# Antibody substitutions at a strand and helix of cyanobacterial Asl0560

The antibody Fv covered a surface of the Asl0560 protein from Cyanophyceae where an isoleucine-rich strand lies alongside a helix and the loop that follows it. All structures and binding outcomes described here are computational predictions, and none comes from an assay.

Target sequence: MGWEGQDWIHSCIIHIDIKNGKIWLQWNGTEDDIAADLVTMGVPKEDIVLGFQSPFMRKFTEYAVG

Starting Fv: VH: QVQLQESGPGLVKPSETLSLTCTVSGGSVLEDYYSWGWIRQPPGKGLEWIGSIYSTGLILYNPSLKSRVTISVDTSKNQFSLKMNSMTAADTAVYYCARLRISLSPSVSLEIEQYFDYWGQGTLVTVSS VL: QSALTQPPSVSGAPGQRVAISCTGSSANSGVGSSVHWYQQLPRTAPKLLIYGGSNRQSGVPDRFSGSQSGTSASLVITGLQPEDEADYFCQSFLFRRKENVFGTGTKVTVL

Computed backbone of the complex, before any changes:
Amino acid sequence: MGWEGQDWIHSCIIHIDIKNGKIWLQWNGTEDDIAADLVTMGVPKEDIVLGFQSPFMRKFTEYAVG
Amino acid sequence: QVQLQESGPGLVKPSETLSLTCTVSGGSVLEDYYSWGWIRQPPGKGLEWIGSIYSTGLILYNPSLKSRVTISVDTSKNQFSLKMNSMTAADTAVYYCARLRISLSPSVSLEIEQYFDYWGQGTLVTVSS
Amino acid sequence: QSALTQPPSVSGAPGQRVAISCTGSSANSGVGSSVHWYQQLPRTAPKLLIYGGSNRQSGVPDRFSGSQSGTSASLVITGLQPEDEADYFCQSFLFRRKENVFGTGTKVTVL
């Protein structure tokens, strides 16, 4: 098991799951807004869940609650 | 099923602008999870991606061609188009339009896949005086 | 513009196995990205064969298979048939660069 380069360390801290037909952003430790990137490339907001937020807080976003 | 058909002139004079249109049937240019692209292939050579347009209005260009390429969409006609300025003999190629599928899978990295799942038949564009 | 490296040609007799490599460089490795494969029969448009490294598109015979490890991918054709004589291209989307790149292409000749 080897160490990755500096850029790869940032990529290793993003966690995405596919659950119930939706894309769950479970953790994003980068400076990149991954959800916005997906939307810009044609992934509808209702198919994206900000899994790193509580179900209550998700109600105040334009993304799916679950 | 989605079908794509290229249209435009087969002959372009040097220094002039190429204008091609792709007509999409059996699907919408506004469909989520898809984008629409132009690819070219000089005779006997490989494939070169020119650029892609997304339902959101995002356009991605091949950096080596970006300075002279414009891609647009006409949603009322379900078409997307390519303009390429300052054509030279080196631009002689078969030009294809195609649909790109965005595919996502579980990951711990930025792994977003895009691949060309349907292609038009291609149109030969010759640059000649 | 970067390209993925493929051998220019491979050949085999009917029934044999051929393999086509597709290799990225460090510059192309920004998104350990899946490699997709296309078949281009003579004088036709390319057709998707394999997506996501190893998934066959609908209608593609199971003698075509793909695999991928690191920045290297392989397309394997077993039981080579005369109709498999074509050009084969790999492709990947480099997400950090927002670029689609094709391989250099491989001509498969059936002897």
């Amino acid at each position: 098991m080897g160490w990755e380069g500096q850029d790869w360390i940032h990529s290793c801290i993003i966690h995405i799951d596919i659950k119930n037909g939706k894309i769950w952003l479970q953790w994003n430790g980068t400076e990149d807004d991954i959800a916005a990137d997906l939307v810009t490339m044609g992934v509808p907001k209702e198919d994206i869940v900000l899994g790193f937020q509580s179900p209550f807080m998700r109600k105040f976003t334009e993304y799916a609650v679950g | 099923q989605v079908q794509l058909q290229e249209s435009g002139p087969g002959l372009v004079k040097p220094s002039e602008t190429l204008s091609l249109t792709c007509t999409v049937s059996g699907g919408s240019v506004l469909e989520d999870y898809y984008s629409w692209g132009w690819i070219r292939q000089p005779p006997g050579k490989g494939l070169e991606w020119i650029g892609s347009i997304y339902s959101t209005g995002l356009i991605l260009y091949n950096p080596s061609l970006k300075s002279r390429v414009t891609i647009s969409v006409d949603t009322s006609k379900n078409q997307f188009s390519l303009k390429m300025n300052s054509m030279t003999a080196a631009d002689t190629a078969v030009y294809y339009c195609a649909r790109l599928r965005i595919s996502l899978s579980p990951s711990v990295s930025l792994e977003i896949e895009q691949y060309f799942d349907y292609w038009g038949q291609g149109t030969l564009v010759t640059v000649s005086s | 513009q970067s390209a993925l490296t493929q051998p220019p040609s491979v050949s085999g007799a009917p029934g044999q196995r051929v393999a086509i490599s597709c290799t990225g460089s460090s510059a192309n490795s920004g998104v350990g990205s899946s490699v997709h494969w296309y078949q281009q029969l003579p004088r036709t448009a390319p057709k998707l064969l394999i997506y996501g490294g190893s998934n066959r598109q609908s209608g593609v015979p199971d003698r075509f298979s793909g695999s991928q490890s690191g920045t290297s991918a392989s397309l394997v054709i077993t039981g080579l048939q005369p109709e498999d004589e074509a050009d084969y291209f790999c492709q990947s989307f480099l997400f950090r660069r927002k670029e689609n790149v094709f391989g250099t292409g491989t001509k498969v000749t059936v002897l």

Antibody residues are marked HC (heavy chain) or LC (light chain), and unmarked residues belong to the target. Numbering is sequential along each chain.

At the start, CDR-H3 lay against I14, I16 and I18 of the strand and reached L38 and M41 of the helix. CDR-H2 and CDR-L3 also met the helix, while CDR-H1 covered the loop from G42 to P44. Each candidate was built on and compared with the baseline, the best design up to that point.

## LC F95Y

LC F95 in CDR-L3, which rested against D37 and M41, became tyrosine. Predicted affinity was essentially unchanged, and the baseline stood. The tyrosine hydrogen-bonded to D37 and touched I34 but left M41, while HC P106 and HC S107 lost their contacts with the strand. These gains and losses may have cancelled.

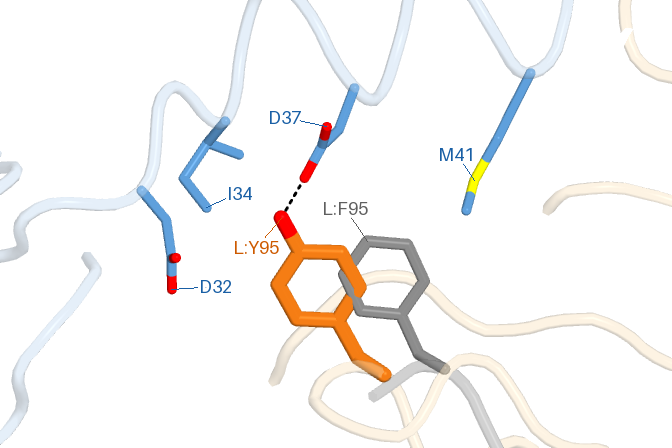
LC F95Y near D32, I34, D37 and M41, with the old side chain gray, the new one orange and target residues blue. Only one of the repeated predictions is pictured each time, with dashes for its possible hydrogen bonds; a bond that most other predictions lack is treated as absent in the text.

## HC D32F/S109D

HC D32 in CDR-H1 lay against P44, and HC S109 in CDR-H3 only grazed I14. With phenylalanine and aspartate in their places, computed binding went up, and both were kept. HC F32 contacted G42 and P44, and HC D109 formed a backbone hydrogen bond with I14. An aromatic ring probably suits proline's nonpolar face better than a carboxylate does, although neither substitution was tested alone.

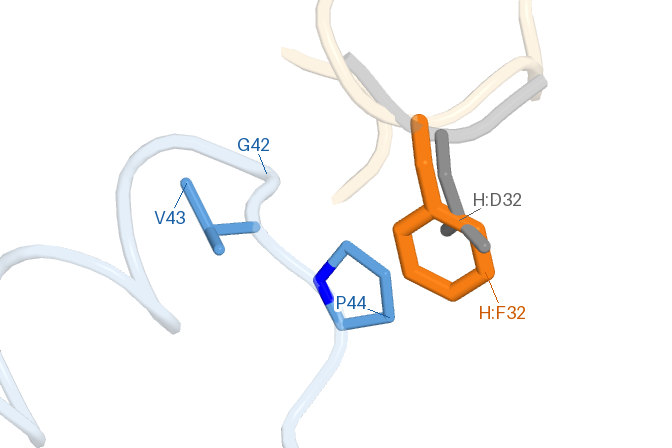
HC D32F beside G42, V43 and P44.

## HC L104I/L110A

Two CDR-H3 leucines were replaced: HC L104, which touched I23 and L38, and HC L110, which touched I14, I16 and I34. This candidate was predicted to bind more tightly and became the baseline.

HC I104 met I16 and L38, while HC A110 stayed against I16 and took over the backbone hydrogen bond with I14 from HC D109. HC D109 now touched I13, and HC I102 and HC Q114 reached M41. Together, the substitutions may have let the loop settle more closely along the strand.

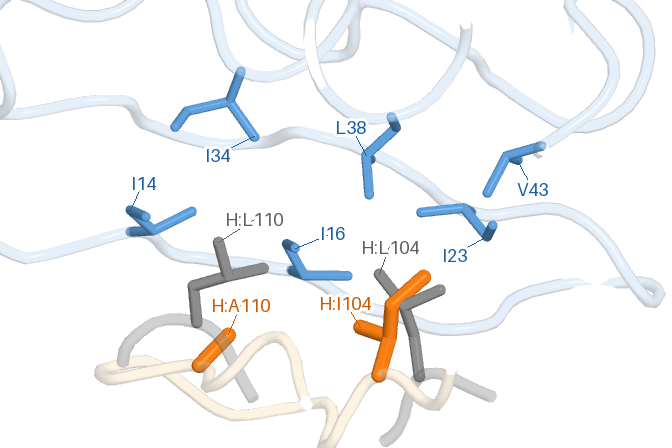
HC L104I/L110A among I14, I16, I23, I34, L38 and V43.

## HC F32Y/Q114L

This candidate added a hydroxyl to HC F32, which sat on P44, and put leucine in place of HC Q114, a CDR-H3 neighbor of M41. Predicted affinity decreased, so neither substitution was retained. Both positions kept their partners, but contacts disappeared between HC V108 and H15, HC D109 and I13, and LC R96 and C12. The cost may have been indirect and could not be assigned to either substitution.

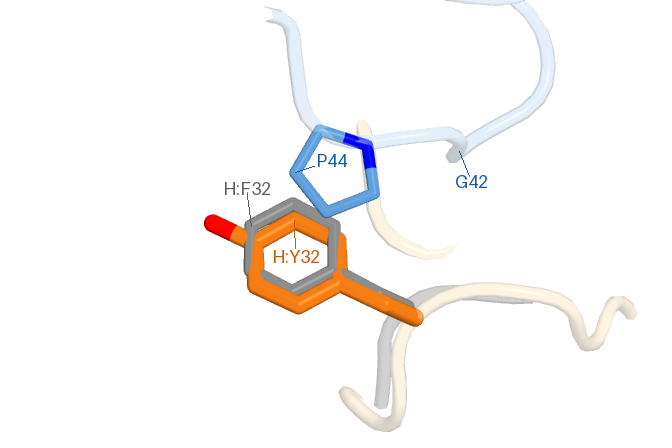
HC F32Y beside G42 and P44.

## LC F95K

Lysine replaced LC F95, whose ring by then spanned I34, D37 and M41. Computed binding went down, and phenylalanine stayed. The pose shifted, with LC K95 forming a salt bridge to D37 as LC K98 lost its own, and the position no longer touched I34 or M41. The candidate apparently gave up nonpolar contact merely to exchange one salt bridge for another.

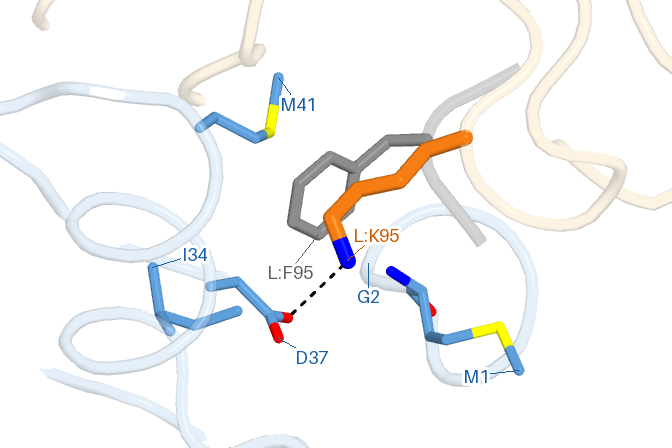
LC F95K with M1, G2, I34, D37 and M41.

## HC L58I

HC L58 in CDR-H2, in contact with T40 and M41, was changed to its isomer. The candidate was predicted to bind more weakly and was set aside. HC I58 reached only T40, and the contacts with I13 and C12 elsewhere were lost. Branching closer to the backbone probably left the side chain poorly shaped to reach M41.

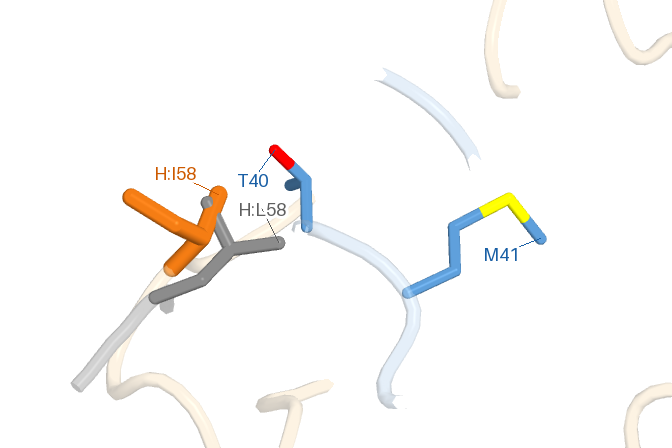
HC L58I next to T40 and M41.

## HC S107G

HC S107 in CDR-H3, whose backbone hydrogen-bonded to that of I16, became glycine. Predicted affinity increased, and the substitution joined the baseline. The hydrogen bond persisted, but HC I104 lost contact with L38, HC P106 with D17, and HC D109 with I13. The contacts therefore did not explain the gain. Glycine may have allowed a less strained backbone conformation against the strand.

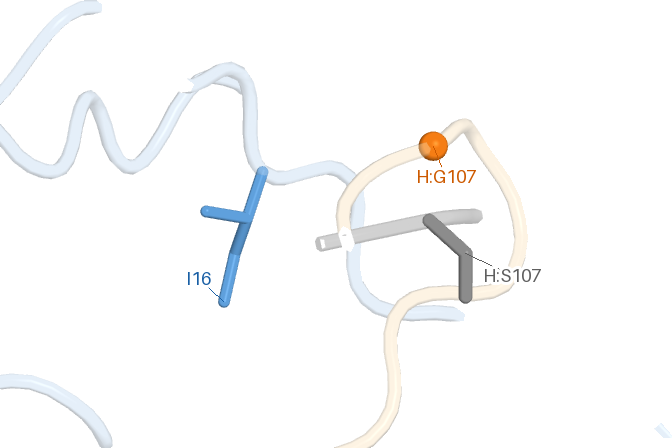
HC S107G beside I16.

## HC T56I/LC R97K

HC T56 in CDR-H2 leaned on T40 and hydrogen-bonded to its backbone, whereas LC R97 had no lasting contact with the target. When they became isoleucine and lysine, computed binding went down, and the baseline was unchanged. Neither new residue engaged the target consistently, although HC I104 regained L38. Loss of the threonine hydroxyl was a plausible cause, but a contribution from LC R97K could not be excluded.

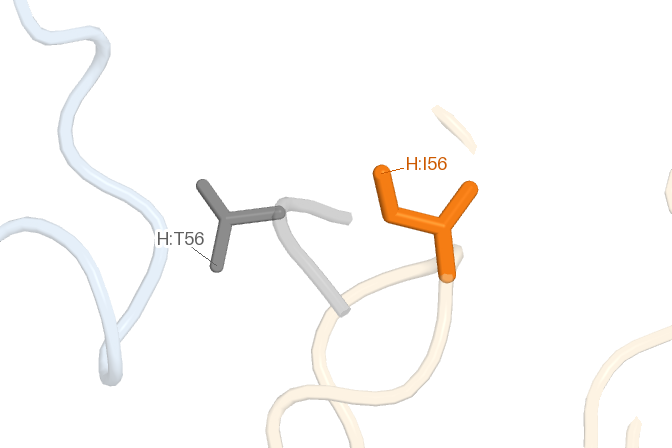
HC T56I, with the old binder laid onto the new pose and no target residue near enough to draw.

## LC F95Y on the updated baseline

Tyrosine again replaced LC F95, which touched I34, D37 and M41. Computed binding stayed about level, and the substitution was not adopted. LC Y95 contacted D32, I34 and D37 and hydrogen-bonded to D37, but it left M41, and LC R96 lost its salt bridge with D32. As before, losses seemed to offset the added hydrogen bond.

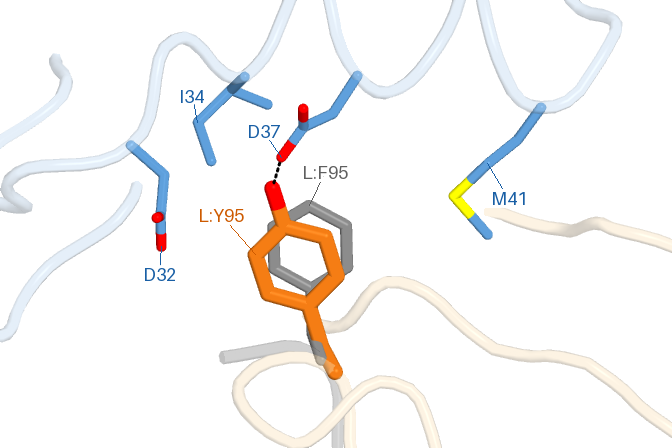
LC F95Y among D32, I34, D37 and M41.

## HC T56M/L58I

Methionine replaced HC T56, the hydrogen-bond partner of T40, and isoleucine replaced HC L58, which bridged T40 and M41. Predicted affinity decreased sharply, and the pair was discarded. HC M56 only brushed V39, and HC I58 again missed M41. New CDR-H3 contacts with I16, L38 and M41 did not compensate. The drop exceeded that of HC L58I alone on an earlier baseline, suggesting an added cost for losing the hydrogen bond.

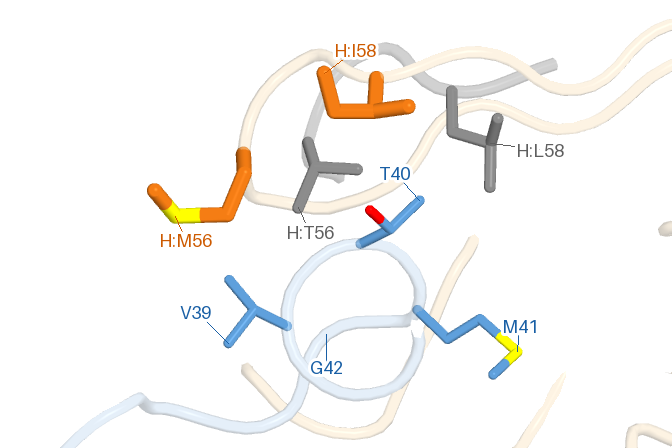
HC T56M/L58I with V39, T40, M41 and G42.

## HC I104L

HC I104, now nestled among I16, I18 and I23, was returned to the original leucine. The reverted design was predicted to bind more weakly, so isoleucine remained. Leucine kept I16 and I23 but exchanged I18 for L38. Because the two side chains are equal in size, this single substitution pointed to shape, with isoleucine apparently fitting the strand better.

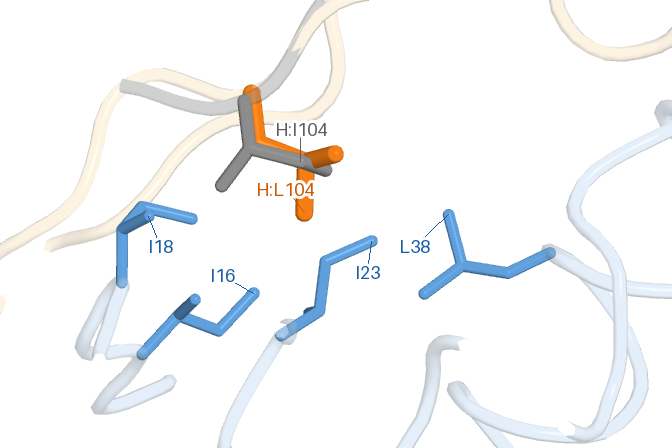
HC I104L among I16, I18, I23 and L38.

## HC V108P

Proline took the place of HC V108, a CDR-H3 residue resting on H15. There was no appreciable change in predicted affinity, and valine was retained. HC P108 made only glancing contact with I13, I14 and H15. Either the valine contact contributed little, or a stiffer loop made up for weakening it.

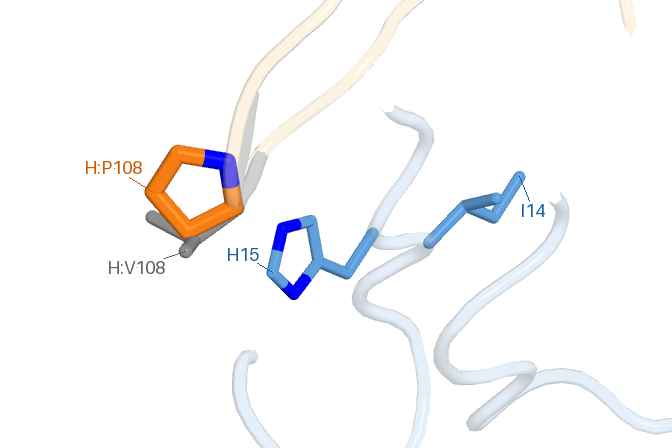
HC V108P near I14 and H15.

## HC I104R/LC R96H

Arginine replaced HC I104 amid I16, I18 and I23, and histidine replaced LC R96, the salt-bridge partner of D32. Computed binding went down steeply, and the baseline was kept. No reliable pose emerged, so new contacts could not be assigned. Burying a charge among isoleucines and removing one opposite an aspartate could both have been costly.

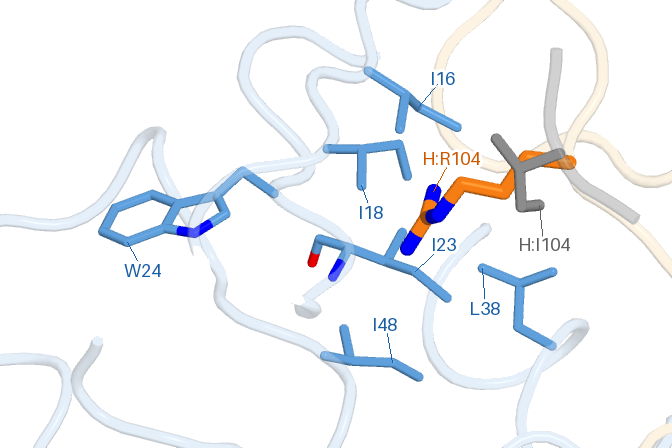
HC I104R laid onto the earlier design's pose, with I16, I18, I23, W24, L38 and I48.

## HC Y54H/G107Y

HC Y54 in CDR-H2, which pressed against M41, became histidine, and HC G107, backbone-bonded to I16, became tyrosine. The candidate was predicted to bind far more weakly and was dropped. Its placement on the target was too uncertain to interpret. A smaller, more polar ring may have covered M41 poorly, or tyrosine may have disturbed the CDR-H3 conformation.

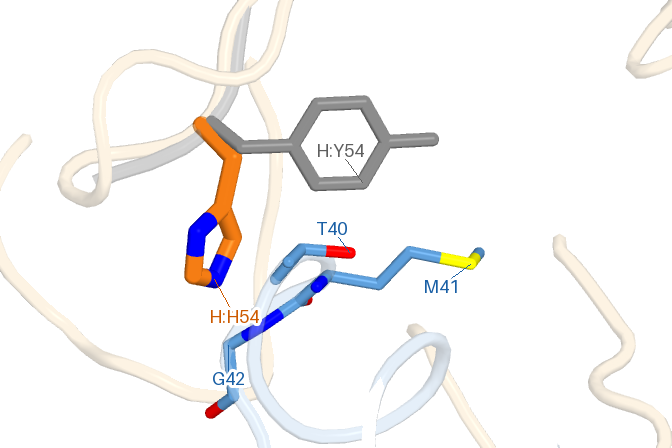
HC Y54H laid onto the earlier design's pose, with T40, M41 and G42.

## HC I104V/Q114Y

HC I104, against I16, I18 and I23, was shortened to valine, and HC Q114, against M41, was enlarged to tyrosine. A large decrease in predicted affinity followed, and neither was kept. HC V104 touched only I16, while HC Y114 remained on M41. Elsewhere, HC P106 gained D17 and LC V31 gained I14. Valine probably underfilled the isoleucine cluster, though the bulkier tyrosine may also have contributed.

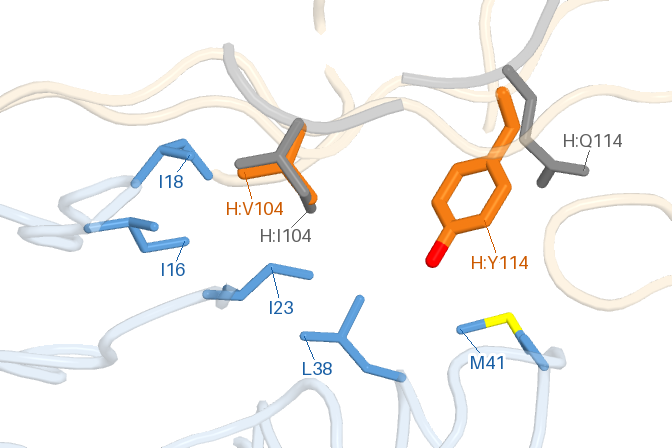
HC I104V/Q114Y with I16, I18, I23, L38 and M41.

## Final design: HC D32F/L104I/S107G/S109D/L110A

The best design carried these five heavy-chain substitutions and the original light chain. It was predicted to bind far more tightly than the starting Fv, with moderate confidence in the modelled interface.

Final Fv: VH: QVQLQESGPGLVKPSETLSLTCTVSGGSVLEFYYSWGWIRQPPGKGLEWIGSIYSTGLILYNPSLKSRVTISVDTSKNQFSLKMNSMTAADTAVYYCARLRISISPGVDAEIEQYFDYWGQGTLVTVSS VL: QSALTQPPSVSGAPGQRVAISCTGSSANSGVGSSVHWYQQLPRTAPKLLIYGGSNRQSGVPDRFSGSQSGTSASLVITGLQPEDEADYFCQSFLFRRKENVFGTGTKVTVL

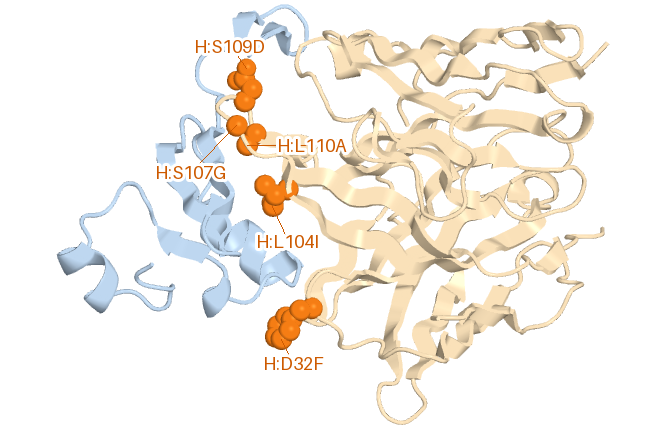
The whole final complex, with the target pale blue, the binder pale orange and side chains that differ from the start as orange spheres.

## What the predictions favored

Along the strand, the predictions favored backbone hydrogen bonds from small residues, with HC G107 pairing with I16 and HC A110 with I14. Beside them, isoleucine at HC 104 fitted I16, I18 and I23 better than leucine did. The glycine and isoleucine were supported by single substitutions, whereas HC A110, HC D109 and HC F32 were introduced only in pairs.

On the helix, the favored design surrounded M41 with mostly aromatic and aliphatic side chains, including HC Y54, HC L58, HC I102, LC F93 and LC F95. An aromatic ring suited LC 95, with or without a hydroxyl. HC F32 and HC Y33 covered the loop around P44. Polar contacts completed the site: HC T56 hydrogen-bonded to T40 and HC Y33 to G42 and D47, while LC R96 and LC K98 formed salt bridges with D32 and D37, respectively.

The predictions argued against lysine at LC 95 and isoleucine at HC 58. Less directly, paired substitutions cautioned against removing the hydroxyl at HC 56, shortening or charging HC 104, and replacing HC Y54, HC G107, HC Q114 or LC R96. An added polar bond to D37 brought no predicted gain when it came at the expense of contact with M41.